# Side-chain swaps in a minibinder against a Mytilus perlucin-like protein

Target, the perlucin-like protein or possibly one domain of it: MQTDSKWGIYEPEKACPNDWDLFQSYCYYFSVDESNWTDSKSSCQNQESMLAEVVSTEQLAFLTTKAGEYGSKFYFLGGSDIVTEGEWIWTTSRTNFTVTNWTPSAPSDDKGKENCLEMRKGAGYQWNDVHCDKNKTYICQRPLL

Starting binder, 67 residues: VSSHHHHHHHRGHEGLTRRERRERYERIKLYIKRVIEMIKSGKISPAAQRQLIDYLRFLIDRLKELQ

Computed backbone of the complex, before any changes:
């Protein structure tokens, strides 16, 4: 833990934690373990982070590139429409999507049962709606502190 | 059952020992302090400030759950 200067001036972290990737003052963790969406969200929270929420095209490009480098078939993100069917939100910030990367056929929401957001390797990491109980790897984010 | 965690549904801070809860509490307090200092610095964009305020809310809610 970095200590304060002699007058309490904040000194930021020198680097992201081990196994996290830095982009634009945020740290990202691409899991190797699989969990359902709720447990993935909790896993991020237990690291004082959140499932990744995409708010810019630059962030989207970074996540897509890194997903391809790590190569898991799927990654959960922090988006869901479980509260209001068809209304996708970032569940931690409670904001609507302003940047999207849906596959052409998504979101399909097969009978209102695919309420969680994933990136899919088979679609170039474009977005798909999937059943929240499926086990996938996931992406956490938190600021560099 | 000695088997593992196939049906684990972690909500908040379930399963922590008393020591682990205390350590998490202190870590979150430190992170809250750091985020407030970053916001107060005045050296971040309005968009970055919005994201940090959202993260601060998340941290405060997590801290309340520990009490």
């Amino acid at each position: 833990m970095q200590t304060d200067s002699k007058w309490g001036i904040y000194e930021p972290e020198k680097a992201c934690p081990n196994d996290w990737d830095l982009f634009q003052s945020y740290c990202y963790y691409f899991s190797v373990d699989e969990s359902n969406w709720t447990d993935s969200k909790s896993s991020c929270q237990n690291q004082e982070s959140m499932l990744a929420e995409v708010v810019s095209t630059e962030q989207l490009a970074f996540l897509t590139t890194k997903a391809g480098e790590y190569g898991s078939k799927f990654y959960f993100l922090g988006g869901s429409d479980i509260v209001t069917e068809g209304e996708w939100i970032w569940t931690t910030s409670r904001t609507n999507f302003t940047v999207t990367n849906w596959t052409p056929s998504a979101p399909s929401d097969d009978k209102g049962k695919e309420n969680c957001l994933e990136m899919r390797k088979g679609a170039g990491y474009q977005w798909n709606d999937v059943h929240c109980d499926k086990n996938k790897t996931y992406i956490c984010q938190r600021p560099l502190l | 059952v000695s088997s593992h965690h196939h049906h684990h549904h972690h909500r908040g801070h379930e399963g922590l020992t008393r020591r682990e809860r205390r350590e998490r509490y202190e870590r979150i307090k430190l992170y809250i302090k750091r985020v407030i200092e970053m916001i107060k610095s005045g050296k971040i964009s309005p968009a970055a400030q919005r994201q940090l305020i959202d993260y601060l809310r998340f941290l405060i809610d997590r801290l309340k759950e520990l009490q």

The starting binder faced the target mainly with two helices. R24, R27 and R62 formed salt bridges with target E48, while Y31, L52 and Y55 lay against a patch that included target P143 and L145. Residues not marked as the target's belong to the binder.

None of these binders was made or assayed, and all structures and binding effects are predictions. Each mutant was built on and compared with the template, the best design up to that point.

## Y31V + D61N

In the prediction, Y31V + D61N seemed to hurt binding badly. Y31 had rested on target E48 and L145, whereas D61 only grazed target R94. The mutant could not be placed reliably. Losing the aromatic ring is the likelier cause, though neither swap was tried alone.

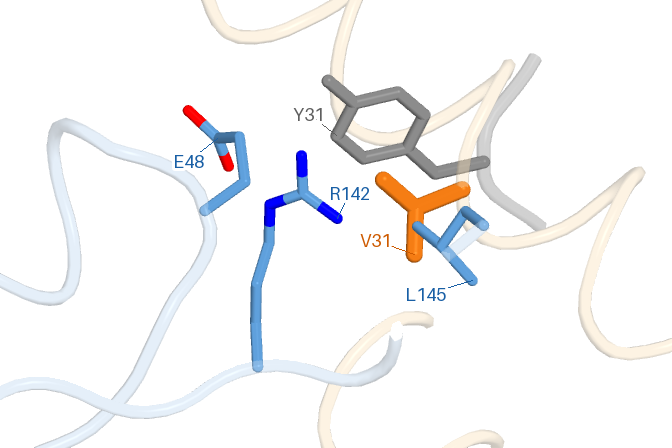
Y31V laid onto the earlier pose near target E48, R142 and L145, with the old side chain gray, the new one orange and target residues blue. Here and below, any dashes link polar atoms that lie close in one sampled model; the text counts only contacts that most of the models share.

## H9D + R11N + H13F + A48Q

Set against the template, this mutant was predicted to bind about equally. Loop positions 9 and 13 made no lasting contact before or after. Position 11 traded a glancing touch on target S42 for one on N46, and Q48 just reached target Q24. M38 gained packing on target P143, but the template was retained.

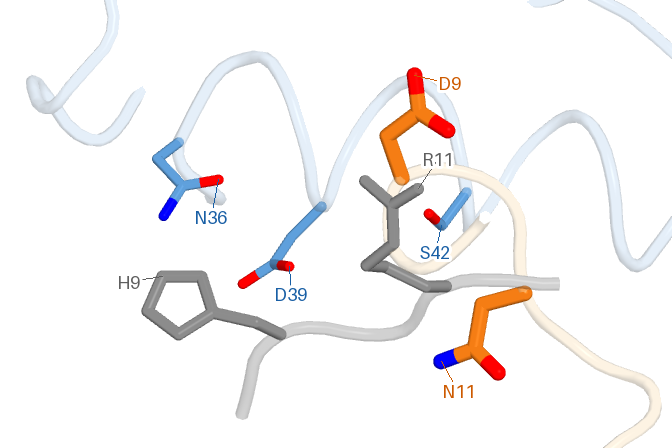
R11N and H9D, with target N36, D39 and S42.

## D54A

D54A probably left the binder holding the target more tightly, according to the model. D54 in helix 2 had lain against target S93, and alanine settled against T92 instead. The pose shifted: L30 met target P12, and R34 hydrogen-bonded to the P12 backbone and packed on K14, while R24 lost its salt bridge to target E48. Removing a carboxylate, which is costly to bury without a partner, may have allowed a better fit. This mutant became the template.

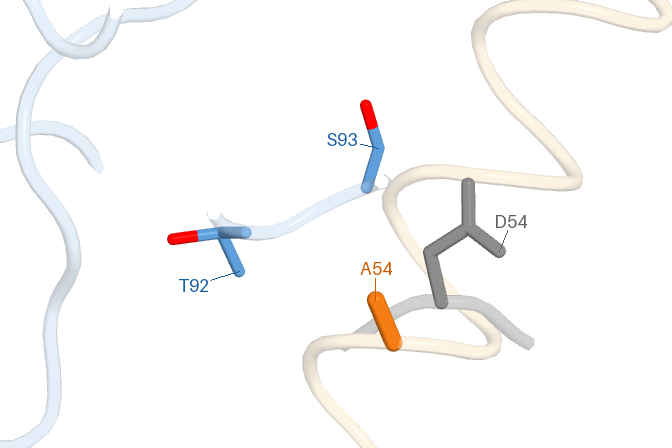
D54A beside target T92 and S93.

## R27S + Y31R + F58R + R62L

For this binder, the four swaps were predicted to hinder binding severely. R27 and R62 had paired with target E48, and Y31 and F58 had packed against it. No dependable pose remained. The new arginines apparently could not make up for the lost salt bridges and rings, though individual effects could not be separated.

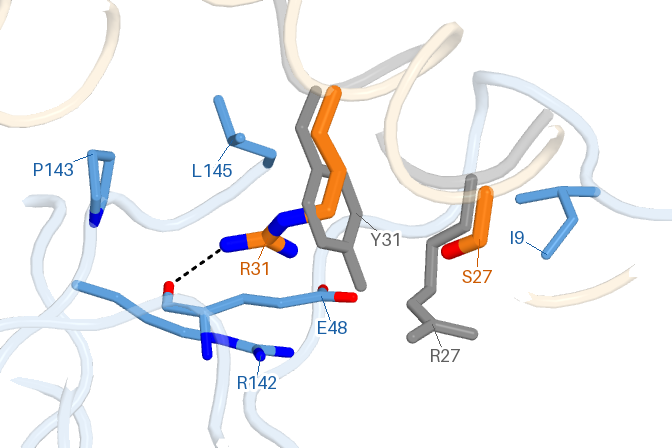
Y31R and R27S, with target I9, E48, R142, P143 and L145.

## S2H + S3M

All told, the S2H + S3M mutant was expected to bind much like the template. Neither N-terminal position engaged the target steadily, before or after, and the swaps were dropped.

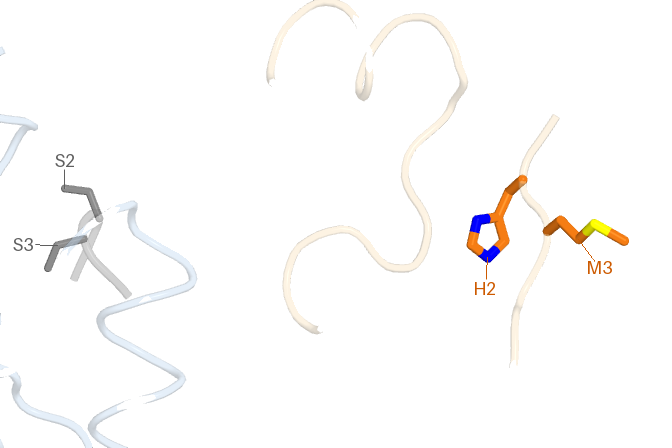
S3M and S2H, with the old binder laid onto the new pose and no target residue close enough to draw.

## R34V

With R34V, predicted binding got worse. From helix 1, R34 had formed a salt bridge with target E11, hydrogen-bonded to the backbones of P12 and L145, and packed on K14 and L145. Valine, short and nonpolar, only leaned on target Y10. In the shifted pose, R24 regained target E48 but R62 lost it, and L30 and M38 lost their packing. Arginine's reach and hydrogen-bond donors appeared to anchor this edge of the site.

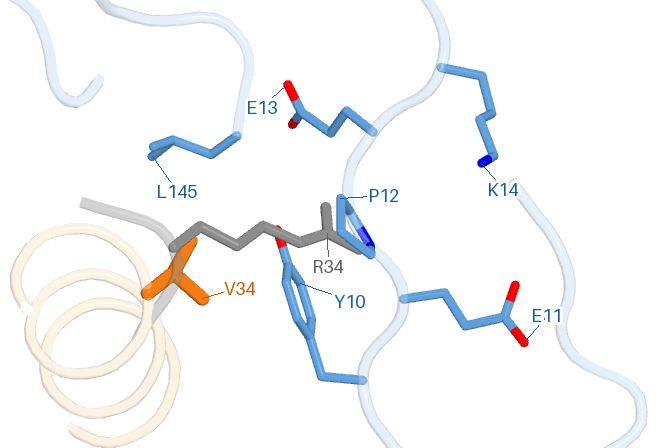
R34V, with target Y10, E11, P12, K14 and L145.

## L30S + R34Q + V35S + R62H

This combination seemed to do heavy damage to modelled binding. The serines gave up the packing of L30 on target P12 and most of that of V35 on L145. Q34 hydrogen-bonded to target K14 and still touched L145, but lacked arginine's other bonds. H62 lost the salt bridge to target E48, and the pose moved. Any of these losses could have contributed.

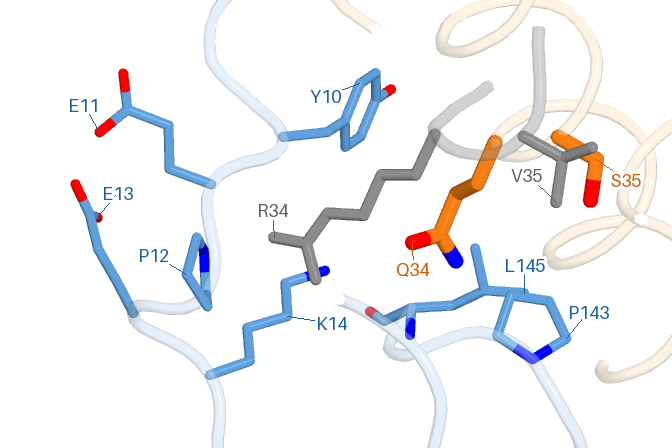
R34Q and V35S, with target E11, P12, K14, P143 and L145.

## R34Y + A47V + Q51I + Y55F

Compared with the template, this mutant was computed to bind far more weakly. Y34 kept only packing on target L145. V47 and I51 stayed against target V55, but isoleucine could not repeat the hydrogen bond from Q51 to the target E53 backbone. F55 preserved much of the packing of Y55 while lacking the hydroxyl that had bonded to the target E48 backbone. The combined loss of polar anchors plausibly explained the decline.

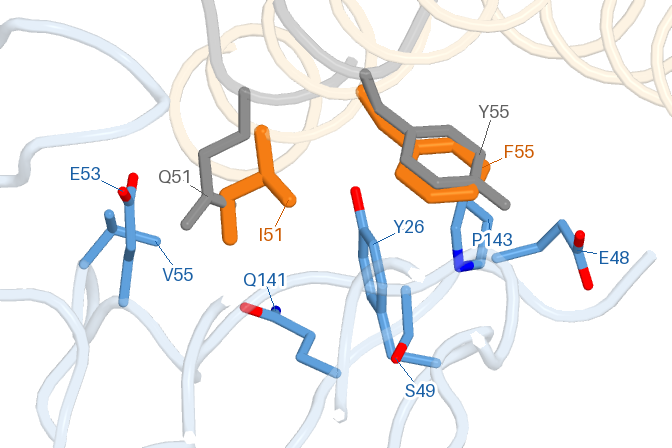
Y55F and Q51I, with target Y26, E48, S49, E53, V55 and P143.

## M38H + Y55Q

M38H + Y55Q probably left the binder much less tightly bound, since the model ranked it far lower. M38 had covered target P143, and Y55 had touched target E48, M50, R142, P143 and L145. With smaller nonpolar surfaces on offer, no convincing complex emerged. The two swaps' shares remained unresolved.

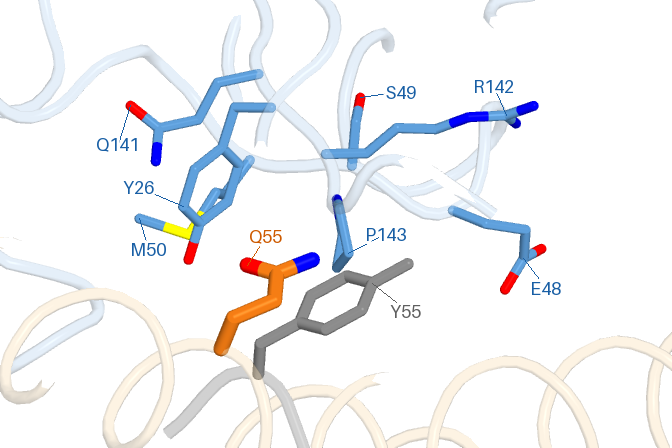
Y55Q, with target E48, S49, M50, R142 and P143.

## E26D

For this binder, E26D was roughly neutral in predicted binding. The swap shortened an acidic side chain in helix 1 that had no stable target contact at either length. It was not kept.

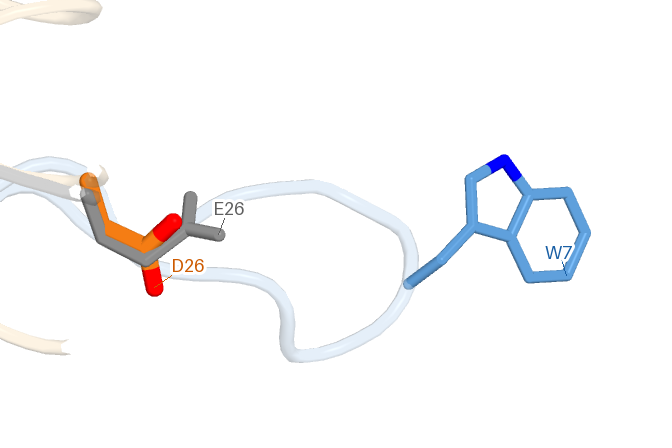
E26D, with target W7.

## Y55M

All told, the Y55M mutant was predicted to bind much more weakly. Methionine packed on target S49, M50 and P143, but lost tyrosine's hydrogen bond to the E48 backbone and its contacts with R142 and L145. The binder shifted, pulling R34 off target P12 and leaving its positive charge near that of K14. This single swap suggested that hydrophobicity alone was insufficient here, where a rigid ring bearing a hydroxyl fitted well.

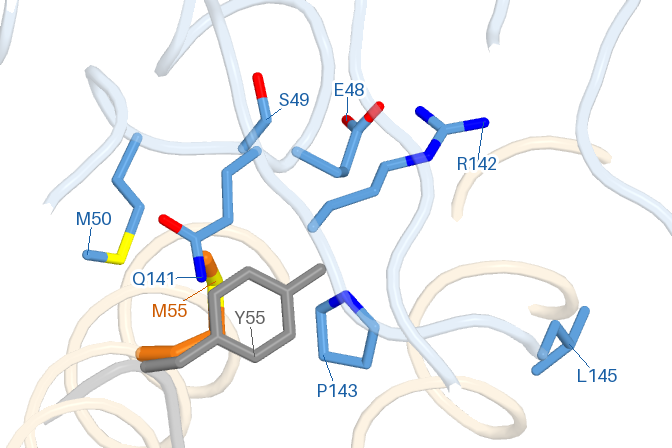
Y55M, with target E48, S49, M50, R142, P143 and L145.

## S3H + R34I

When it came to S3H + R34I, modelled binding declined. Position 3 stayed clear of the target. I34 merely brushed target L145, without arginine's polar bonds, and L30, V35 and M38 lost their packing as the pose changed. The resemblance to R34V pointed to position 34 as the cause.

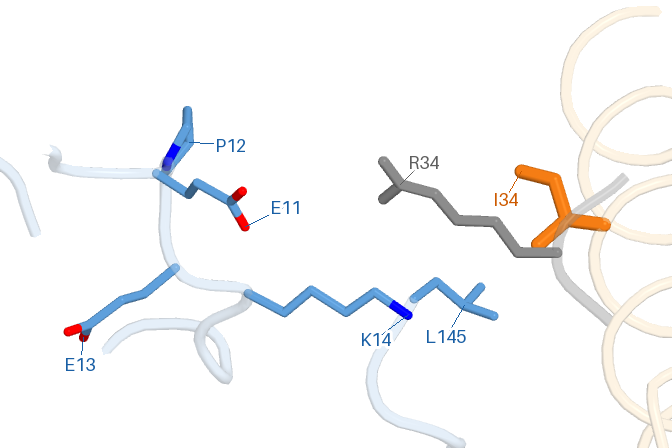
R34I, with target E11, P12, K14 and L145.

## A47L + F58M

A47L + F58M seemed to help predicted binding. In helix 2, L47 kept alanine's contact with target V55 and extended to T95. M58 kept phenylalanine's contacts with target Q45 and E48 and added S49. I28 and L59 also came to rest on target E48, and Y55 on S49. A larger side chain at 47 and a more flexible one at 58 may have improved the fit, although neither was isolated. Both entered the template.

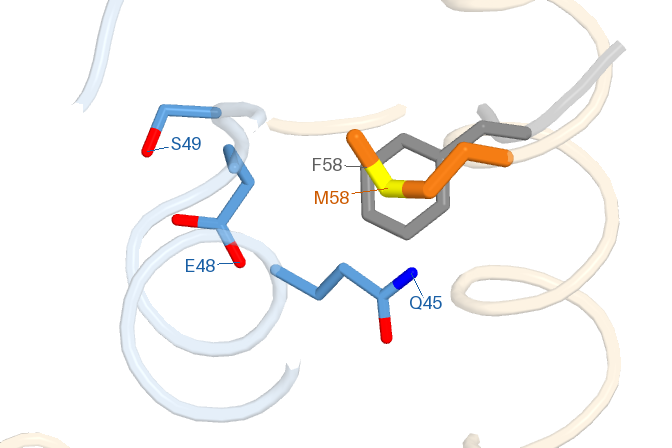
F58M beside target Q45, E48 and S49.

## R11L

Between R11L and the template, predicted binding was about the same. R11 had scarcely touched target N46, and L11 hydrogen-bonded to it through its own backbone. Such a bond needs no particular side chain and brought no evident gain, so the template stood.

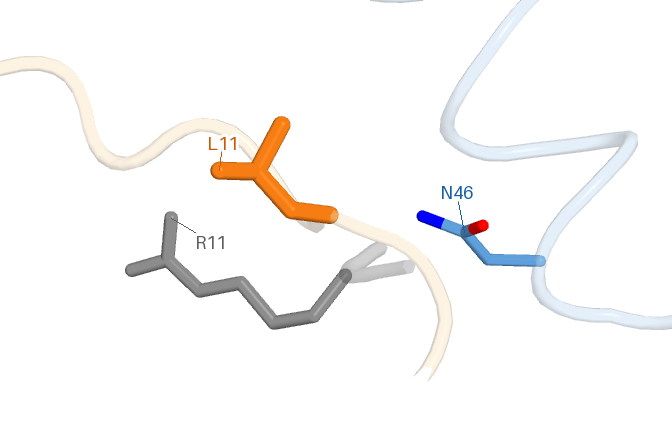
R11L near target N46, with the old binder laid onto the new pose.

## H13F + L47I + A48V + R50K

These swaps probably left the binder more tightly bound, the prediction indicated. I47 packed on target V55 and T95, as leucine had. F13 lightly touched target E48, and V48 skimmed target Y26 and V55. K50 stayed on target T95 but lost arginine's hydrogen bond to the R94 backbone, while Q51 moved from target V55 to S93. These modest changes did not clearly explain the gain. All four swaps were carried forward.

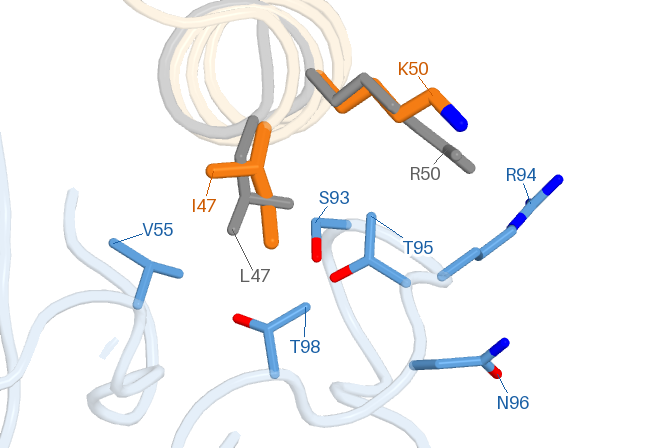
L47I and R50K, with target V55, S93, R94 and T95.

## R24E

For this binder, R24E was predicted to hinder binding. In the current template, R24 again formed a salt bridge with target E48, and glutamate put a like charge there instead. I28 and Y31 lost their packing on target E48, and Y31 also left R142, consistent with repulsion loosening helix 1.

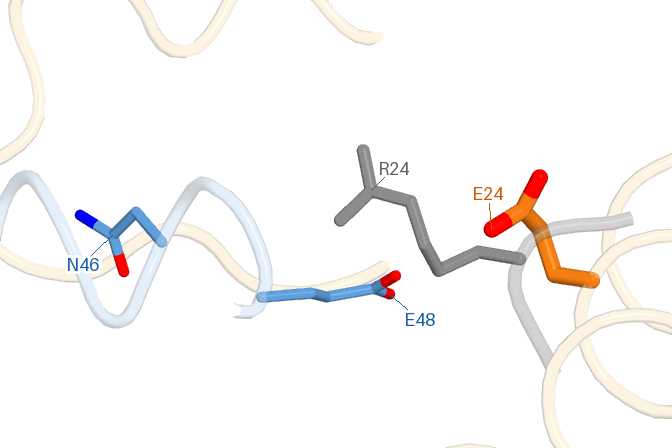
R24E, with target N46 and E48.

## I28Q

All told, the I28Q mutant was expected to bind more weakly. I28 had packed on target E48, which glutamine hardly reached. R24 lost its salt bridge, and Y31 its packing on target R142. The branched, nonpolar side chain may have helped seat helix 1.

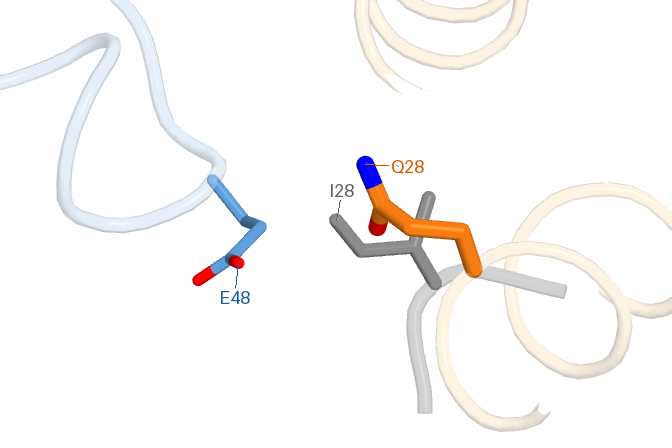
I28Q beside target E48.

## R34K + M38F + Y55R + R62L

With these swaps, predicted binding got far worse. They replaced R34 with its backbone hydrogen bonds, M38 on target P143, the central Y55 ring, and R62, which had bonded to target Q45, N46 and E48. The model found no trustworthy pose, so whether lysine alone could serve at 34 remained unknown.

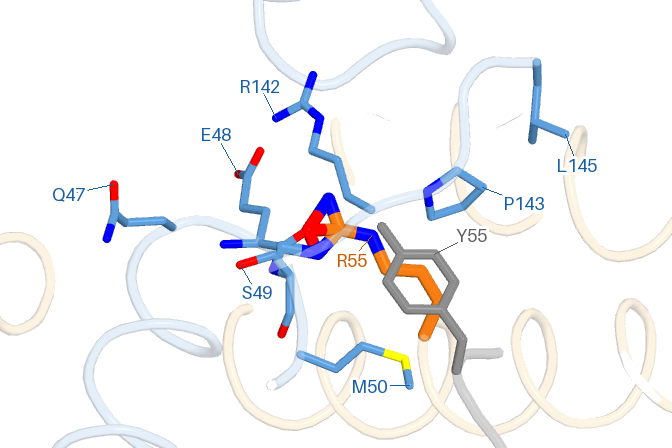
Y55R, with target E48, S49, M50, R142, P143 and L145.

## Final design and the target's preferences

The best design carried H13F + A47I + A48V + R50K + D54A + F58M. It ranked far above the start in predicted binding, with a confidently modelled interface.

Final sequence: VSSHHHHHHHRGFEGLTRRERRERYERIKLYIKRVIEMIKSGKISPIVQKQLIAYLRMLIDRLKELQ

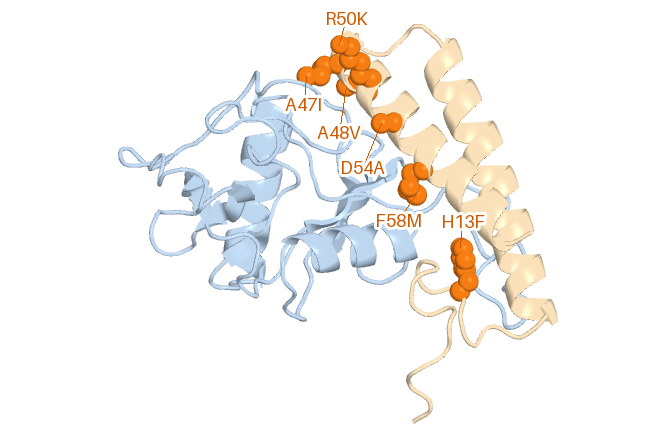
The final complex, with the target pale blue, the binder pale orange and side chains that differ from the start as orange spheres.

The predictions favored surrounding target E48 with positive charge from R24, R27 and R62, backed by packing from I28, Y31, M58 and L59. They favored tyrosine at 55, bonding to the target E48 backbone while covering M50, R142, P143 and L145, and arginine at 34, reaching the target P12 and L145 backbones. V35, M38 and L52 supplied nonpolar cover for target P143 and L145. Small, uncharged alanine suited position 54 beside target T92. Larger aliphatic residues at 47, facing target V55 and T95, appeared in improved designs, though only alongside other swaps.

The predictions disfavored an acid at 24, glutamine at 28, short nonpolar residues at 34 and replacement of Y55. Mutants that replaced Y31 or R62 also fared badly, always in combination with other changes. Swaps confined to the N-terminal loop or position 26 offered little.